User: The target is a glutaredoxin domain-containing protein from Thermoplasmata.

Target sequence: MTEIKLFTKNDCGKCDFVKERMPKGLEVEYYNVDTADGLAEGAFYEVLDKGFPVLVVDESIVAEDGSPVLKKLQELAGHK

Starting binder: NEEIIRLVERVVETLRKKRRKFRDSPEVREKLLNTVRALKKYFRERISDPELLRRVDSILDELIRELQ

A model of the two together, with the target as the first chain:
Amino acid sequence: MTEIKLFTKNDCGKCDFVKERMPKGLEVEYYNVDTADGLAEGAFYEVLDKGFPVLVVDESIVAEDGSPVLKKLQELAGHK
Amino acid sequence: NEEIIRLVERVVETLRKKRRKFRDSPEVREKLLNTVRALKKYFRERISDPELLRRVDSILDELIRELQ
């Protein structure tokens, strides 16, 4: 099963942009790095120094920043 | 100050849970060591109070010791 993790932070307009436009049919784990669990997860997947939001699929960073992350999510959902 | 300490303690607890979830191996320990080192850098860049930073480092160093 493909594991999709979206890392966000507080006060992040690009994060809001992606969340508002999340394609249907994806099972996405949401992690806010301003929480304890999100920070630990973000550090583990090496996202803390990237441009937010950060998309991790199956243990690998596949996109960062709003538009590239949204495009990748649309591709994963079978972009129509 | 105590909010940050509680945050760090919860972060360490979360990482201990990851260690228990994965079987203990040199690869898992190395990944977690790198994770803790990244967290030390993260807090060094965000905490200006040297006493608070020392407390945070102490908690993180305890986990480093466990992983070595």
């Amino acid at each position: 099963m493909t594991e999709i993790k979206l890392f966000t932070k507080n006060d992040c307009g690009k994060c809001d942009f992606v969340k508002e436009r999340m394609p249907k049919g994806l099972e996405v784990e949401y992690y806010n790095v301003d929480t304890a669990d999100g920070l630990a997860e973000g550090a583990f997947y090496e996202v803390l120094d990237k441009g937010f939001p950060v998309l991790v699929v199956d243990e690998s960073i596949v996109a960062e920043d709003g538009s590239p992350v949204l495009k990748k999510l649309q591709e994963l959902a079978g972009h129509k | 100050n105590e909010e940050i300490i509680r945050l760090v303690e919860r972060v360490v607890e979360t990482l201990r849970k990851k260690r228990r979830k994965f079987r203990d191996s040199p690869e898992v320990r190395e990944k977690l060591l790198n994770t803790v080192r990244a967290l030390k850098k993260y807090f060094r860049e965000r905490i200006s109070d040297p006493e608070l930073l020392r407390r945070v480092d102490s908690i993180l160093d305890e986990l480093i010791r466990e992983l070595q």

Expert: The structures are computed, so every binding effect drawn from them is a prediction rather than a measurement.

User: Does Val11Leu/Thr35Phe weaken or strengthen binding?

Expert: It greatly weakens predicted binding. Binder Val11, on helix 1, sits against target Ala36, Leu39 and Ala40, while Thr35, on helix 2, meets target Ala43 and Phe44. The variant has no reliable placement, perhaps because the larger side chains crowd this surface.

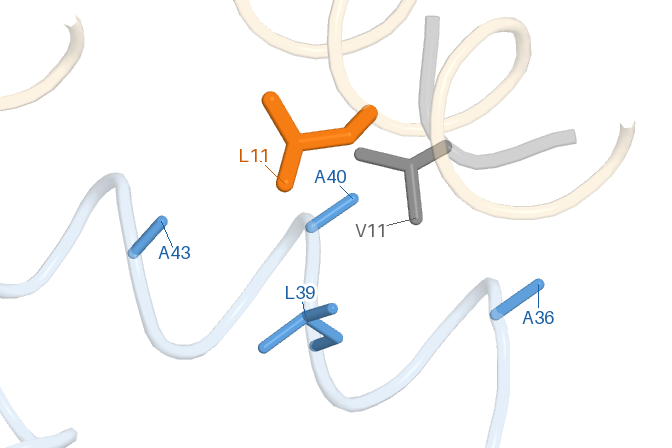
Val11Leu, with the old side chain gray, the new one orange, and target Ala36, Leu39, Ala40 and Ala43 blue. Each close-up shows one of several predicted models, with close polar atoms joined by dashes; the discussion ignores those that don't recur across predictions.

User: Would Val11Phe/Lys31Phe mature affinity?

Expert: No, modelled affinity erodes sharply. Binder Lys31, on helix 2, touches target Phe44, hydrogen-bonds to its backbone and forms a salt bridge with target Glu46. With both rings introduced, the docking becomes uncertain, and neither edit can be blamed alone.

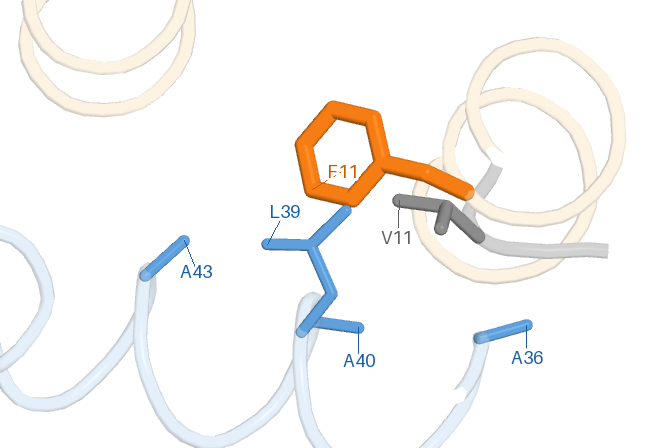
Val11Phe beside target Ala36, Leu39, Ala40 and Ala43.

User: Is Leu15Trp worth keeping?

Expert: No, predicted binding declines. Binder Leu15, on helix 1, rests against target Ala40, whereas tryptophan finds no lasting contact. Its bulky ring may not fit there.

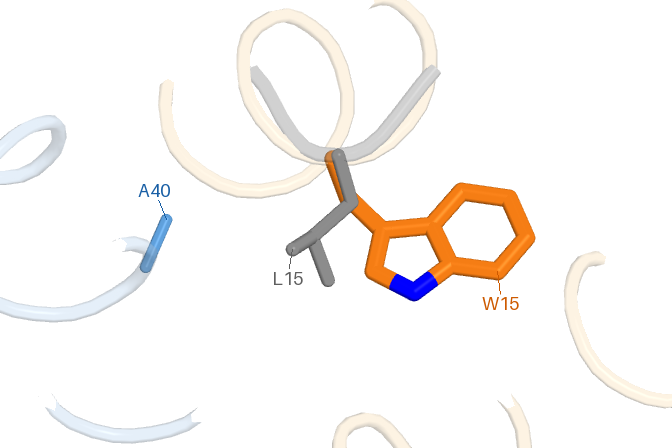
Leu15Trp beside target Ala40.

User: Where does Arg10Phe/Lys31Gln stand against the incumbent, the best design so far?

Expert: Behind it in predicted binding. On binder helix 1, Phe10 retains arginine's contact with target Ala36 and adds Asp37, while binder Leu7 reaches target Leu39. Gln31 keeps both interactions with target Phe44 but loses the salt bridge. More contact does not guarantee improvement.

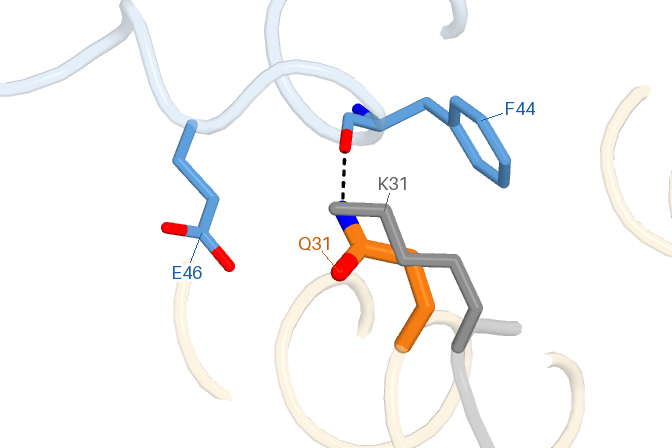
Lys31Gln beside target Phe44 and Glu46.

User: Does Lys18Arg/Thr35Phe strengthen or weaken binding?

Expert: Computed binding weakens severely. Binder Lys18, on helix 1, pairs with target Glu41 and touches Phe44, but the variant cannot be placed reliably. Both steps containing Thr35Phe end this way, casting suspicion on that ring without isolating it.

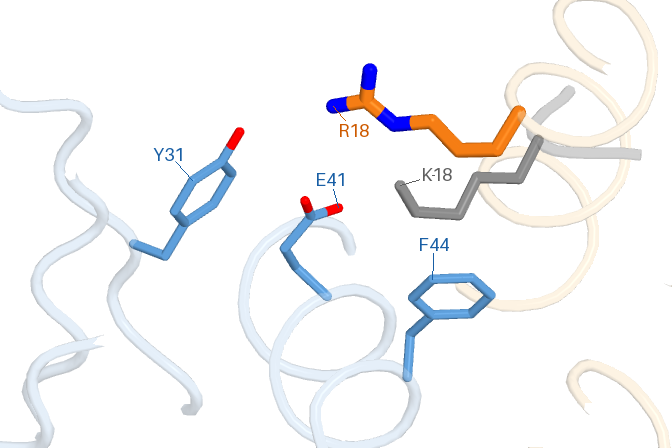
Lys18Arg, overlaid on the earlier design's pose, with target Tyr31, Glu41 and Phe44.

User: Is Lys31Met an affinity-maturing edit?

Expert: No, predicted affinity stays about flat, and the starting design remains the incumbent. Methionine still leans on target Phe44 without the hydrogen bond or salt bridge, suggesting that those polar links are dispensable.

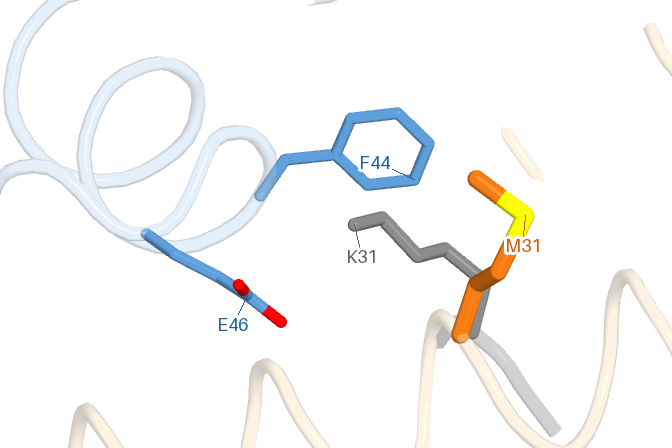
Lys31Met beside target Phe44 and Glu46.

User: Would Arg10Glu/Lys18Arg be worth adopting?

Expert: Yes, predicted binding improves, and both edits carry forward. Binder Glu10 still touches target Ala36. Arg18 preserves the salt bridge to target Glu41 and the Phe44 contact, and also lies against Glu41. Arginine's broad charged group may suit that acid, though either edit could be responsible.

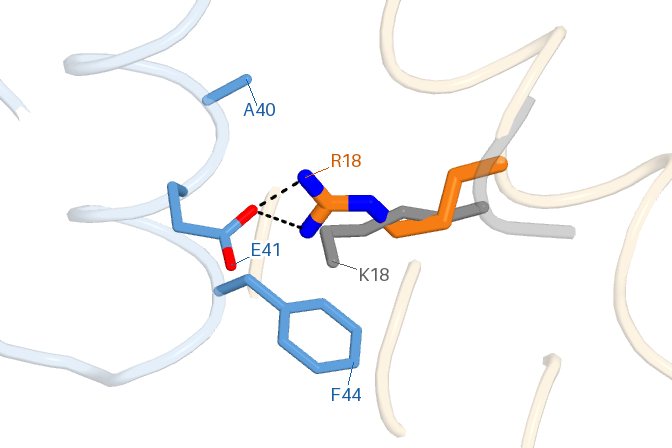
Lys18Arg beside target Ala40, Glu41 and Phe44.

User: How does Leu39Arg compare with the incumbent?

Expert: It falls far behind in the predictions. The binder's Leu39, on helix 2, nestles against the target's Leu39 and Ala43. Arginine leaves no dependable binding arrangement, plausibly because burying a charge on this nonpolar patch is costly.

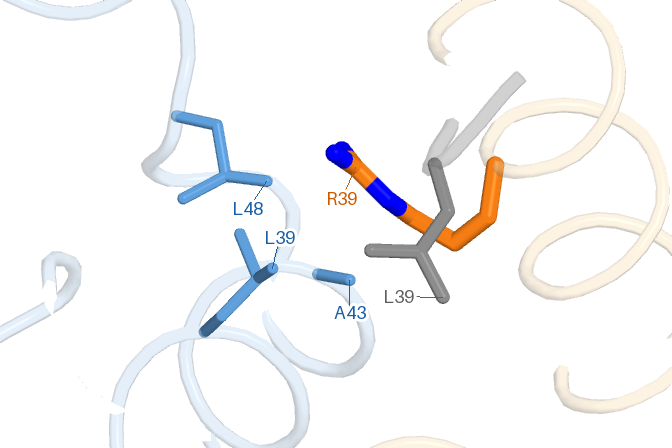
Binder Leu39Arg beside target Leu39, Ala43 and Leu48.

User: Does Thr35Ala weaken or strengthen binding?

Expert: It strengthens predicted binding and joins the incumbent. Binder Ala35 stays against target Ala43 but gives up Phe44, and binder Lys31 loses its hydrogen bond and salt bridge. These losses don't explain the gain; perhaps a small, helix-favoring residue simply fits more comfortably.

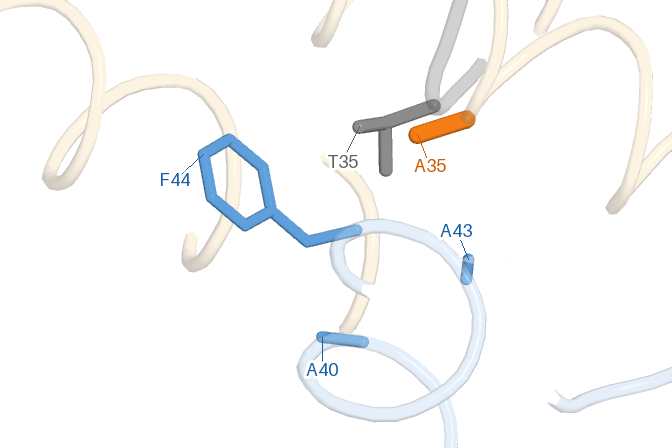
Thr35Ala beside target Ala40, Ala43 and Phe44.

User: Would Val11Tyr/Arg18Glu count as affinity maturation?

Expert: No, expected affinity drops steeply, and no trustworthy pose emerges. Tyrosine may overfill valine's place against target Ala36, Leu39 and Ala40, while glutamate would face target Glu41 with a like charge. Their effects cannot be separated here.

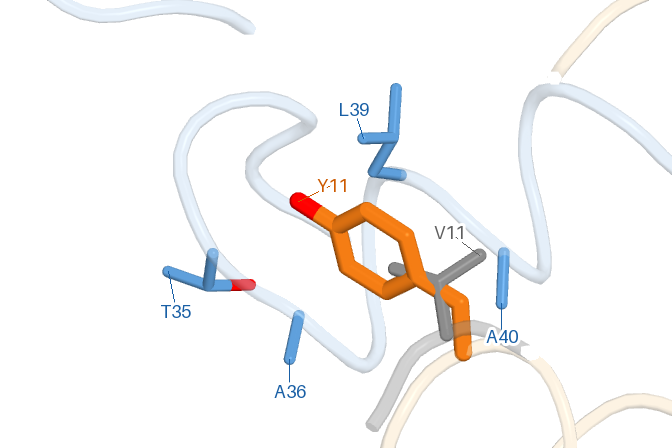
Val11Tyr beside target Thr35, Ala36, Leu39 and Ala40.

User: Is Thr14Gln/Phe43Met worth retaining?

Expert: No, modelled binding declines. On binder helix 1, Gln14 adds target Asp37 to threonine's Ala40 contact. On helix 2, however, Met43 loses phenylalanine's hold on target Leu39, and binder Leu39 parts from target Ala43. That lost packing may outweigh the addition.

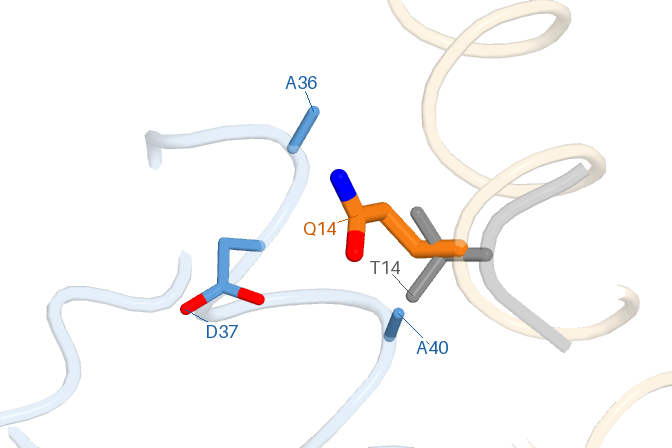
Thr14Gln beside target Ala36, Asp37 and Ala40.

User: Where does Phe43Leu alone stand?

Expert: Far behind the incumbent in predicted binding. Leucine fails to maintain the contact with target Leu39, and binder Leu39 again loses target Ala43. This suggests that the ring both touches the target and supports neighboring packing.

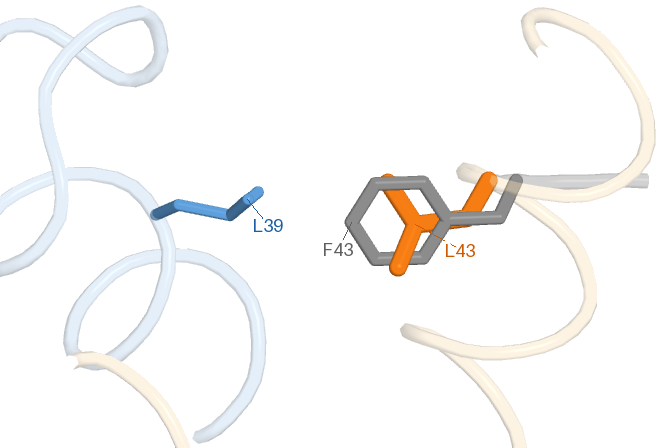
Phe43Leu beside target Leu39.

User: Is binding stronger or weaker with Val11Ala/Phe43Ile?

Expert: Much weaker, as predicted. Binder Ala11 loses target Ala36, Ile43 only grazes target Leu39, and binder Leu39 loses target Ala43. Binder Leu7 gains target Thr35 and Leu39, apparently too little compensation for shrinking two nonpolar side chains.

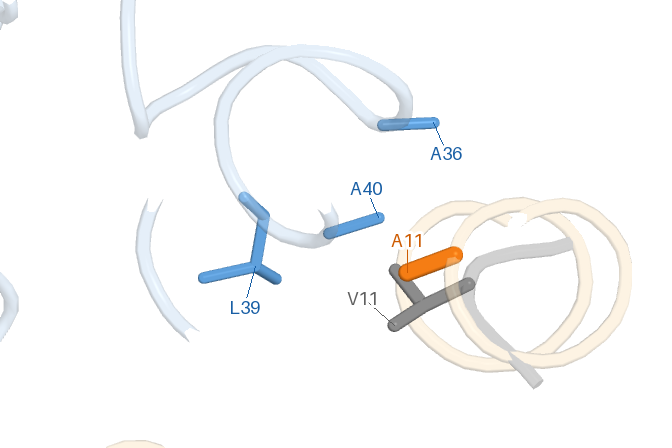
Val11Ala beside target Ala36, Leu39 and Ala40.

User: Does Thr14Ile/Ser58Ala mature affinity?

Expert: Yes, computed affinity rises, making this the incumbent. Binder Ile14 covers target Ala36 and Asp37 as well as Ala40, while position 58, on helix 3, has no persistent target contact before or after. Broader packing is the likely reason, though Ala58 could help by stabilizing its helix.

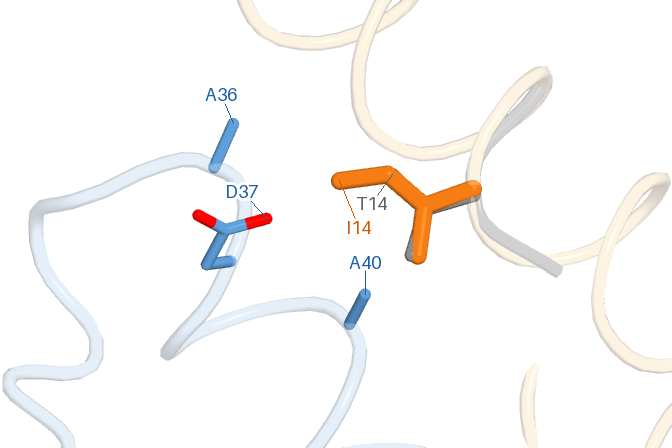
Thr14Ile beside target Ala36, Asp37 and Ala40.

User: Would Val28Trp/Leu39Phe be worth keeping?

Expert: No, predicted binding declines sharply. On binder helix 2, Trp28 presses against target Phe44, which valine only brushed, and Phe39 adds target Ala40 to Leu39 and Ala43. The contacts don't account for the decline; strain from the added bulk is one possibility.

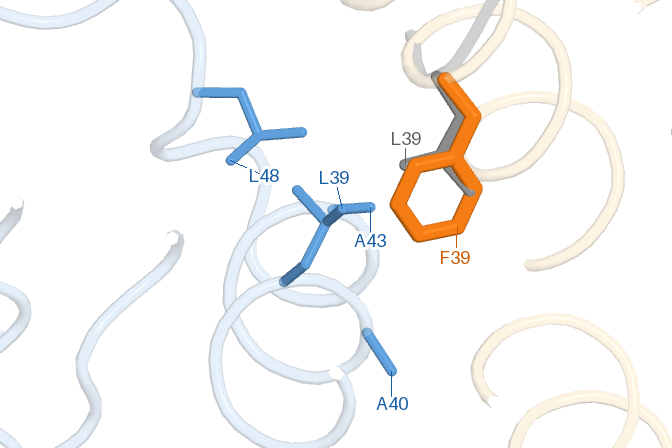
Binder Leu39Phe beside target Leu39, Ala40, Ala43 and Leu48.

User: Where does Ala38Ile/Asp57Asn stand relative to the incumbent?

Expert: Behind it in modelled binding. Binder Ala38, on helix 2, scarcely reaches target Leu48, whereas isoleucine meets both Leu48 and Glu46. Position 57, on binder helix 3, makes no sustained target contact either way. The cause remains unclear.

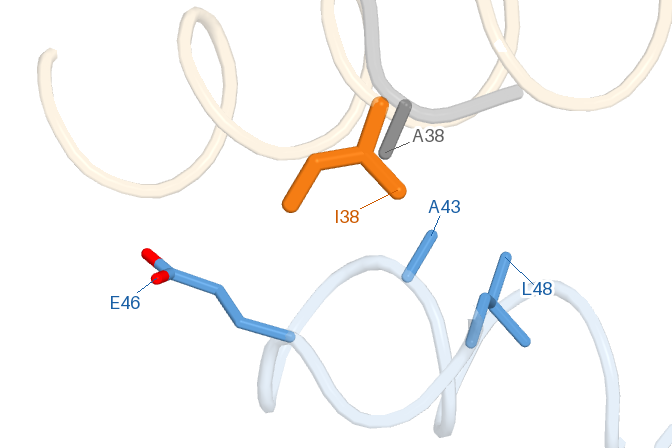
Ala38Ile beside target Ala43, Glu46 and Leu48.

User: Which design is best overall, and what does this target want?

Expert: The best carries Arg10Glu/Thr14Ile/Lys18Arg/Thr35Ala/Ser58Ala. It is predicted to bind far better than the starting design, with a confidently modelled interface.

Final binder: NEEIIRLVEEVVEILRKRRRKFRDSPEVREKLLNAVRALKKYFRERISDPELLRRVDAILDELIRELQ

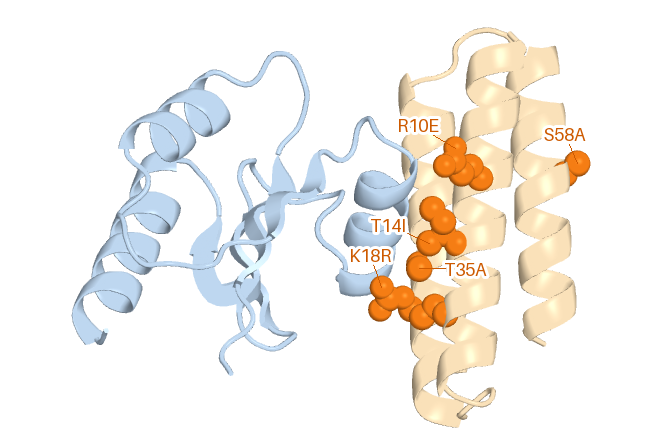
The final complex, with the target pale blue, the binder pale orange and side chains that differ from the start as orange spheres.

The predictions favor a closely fitted nonpolar face against the target helix bearing Ala36, Leu39, Ala40, Ala43 and Phe44. Binder helix 1 supplies aliphatic Leu7, Val11 and Ile14, plus positively charged Arg18 opposite target Glu41. Helix 2 favors a small alanine at 35, leucine at 39 and aromatic phenylalanine at 43. Binder Leu32 and Tyr42 add packing, though neither is varied, and position 31 accepts lysine or methionine against target Phe44.

The predictions argue against arginine at binder position 39, tryptophan at 15 and aliphatic replacements for Phe43. On the less direct evidence of paired edits, they also discourage resizing Val11, placing an acid at 18, and adding large rings at 28, 35 or 39.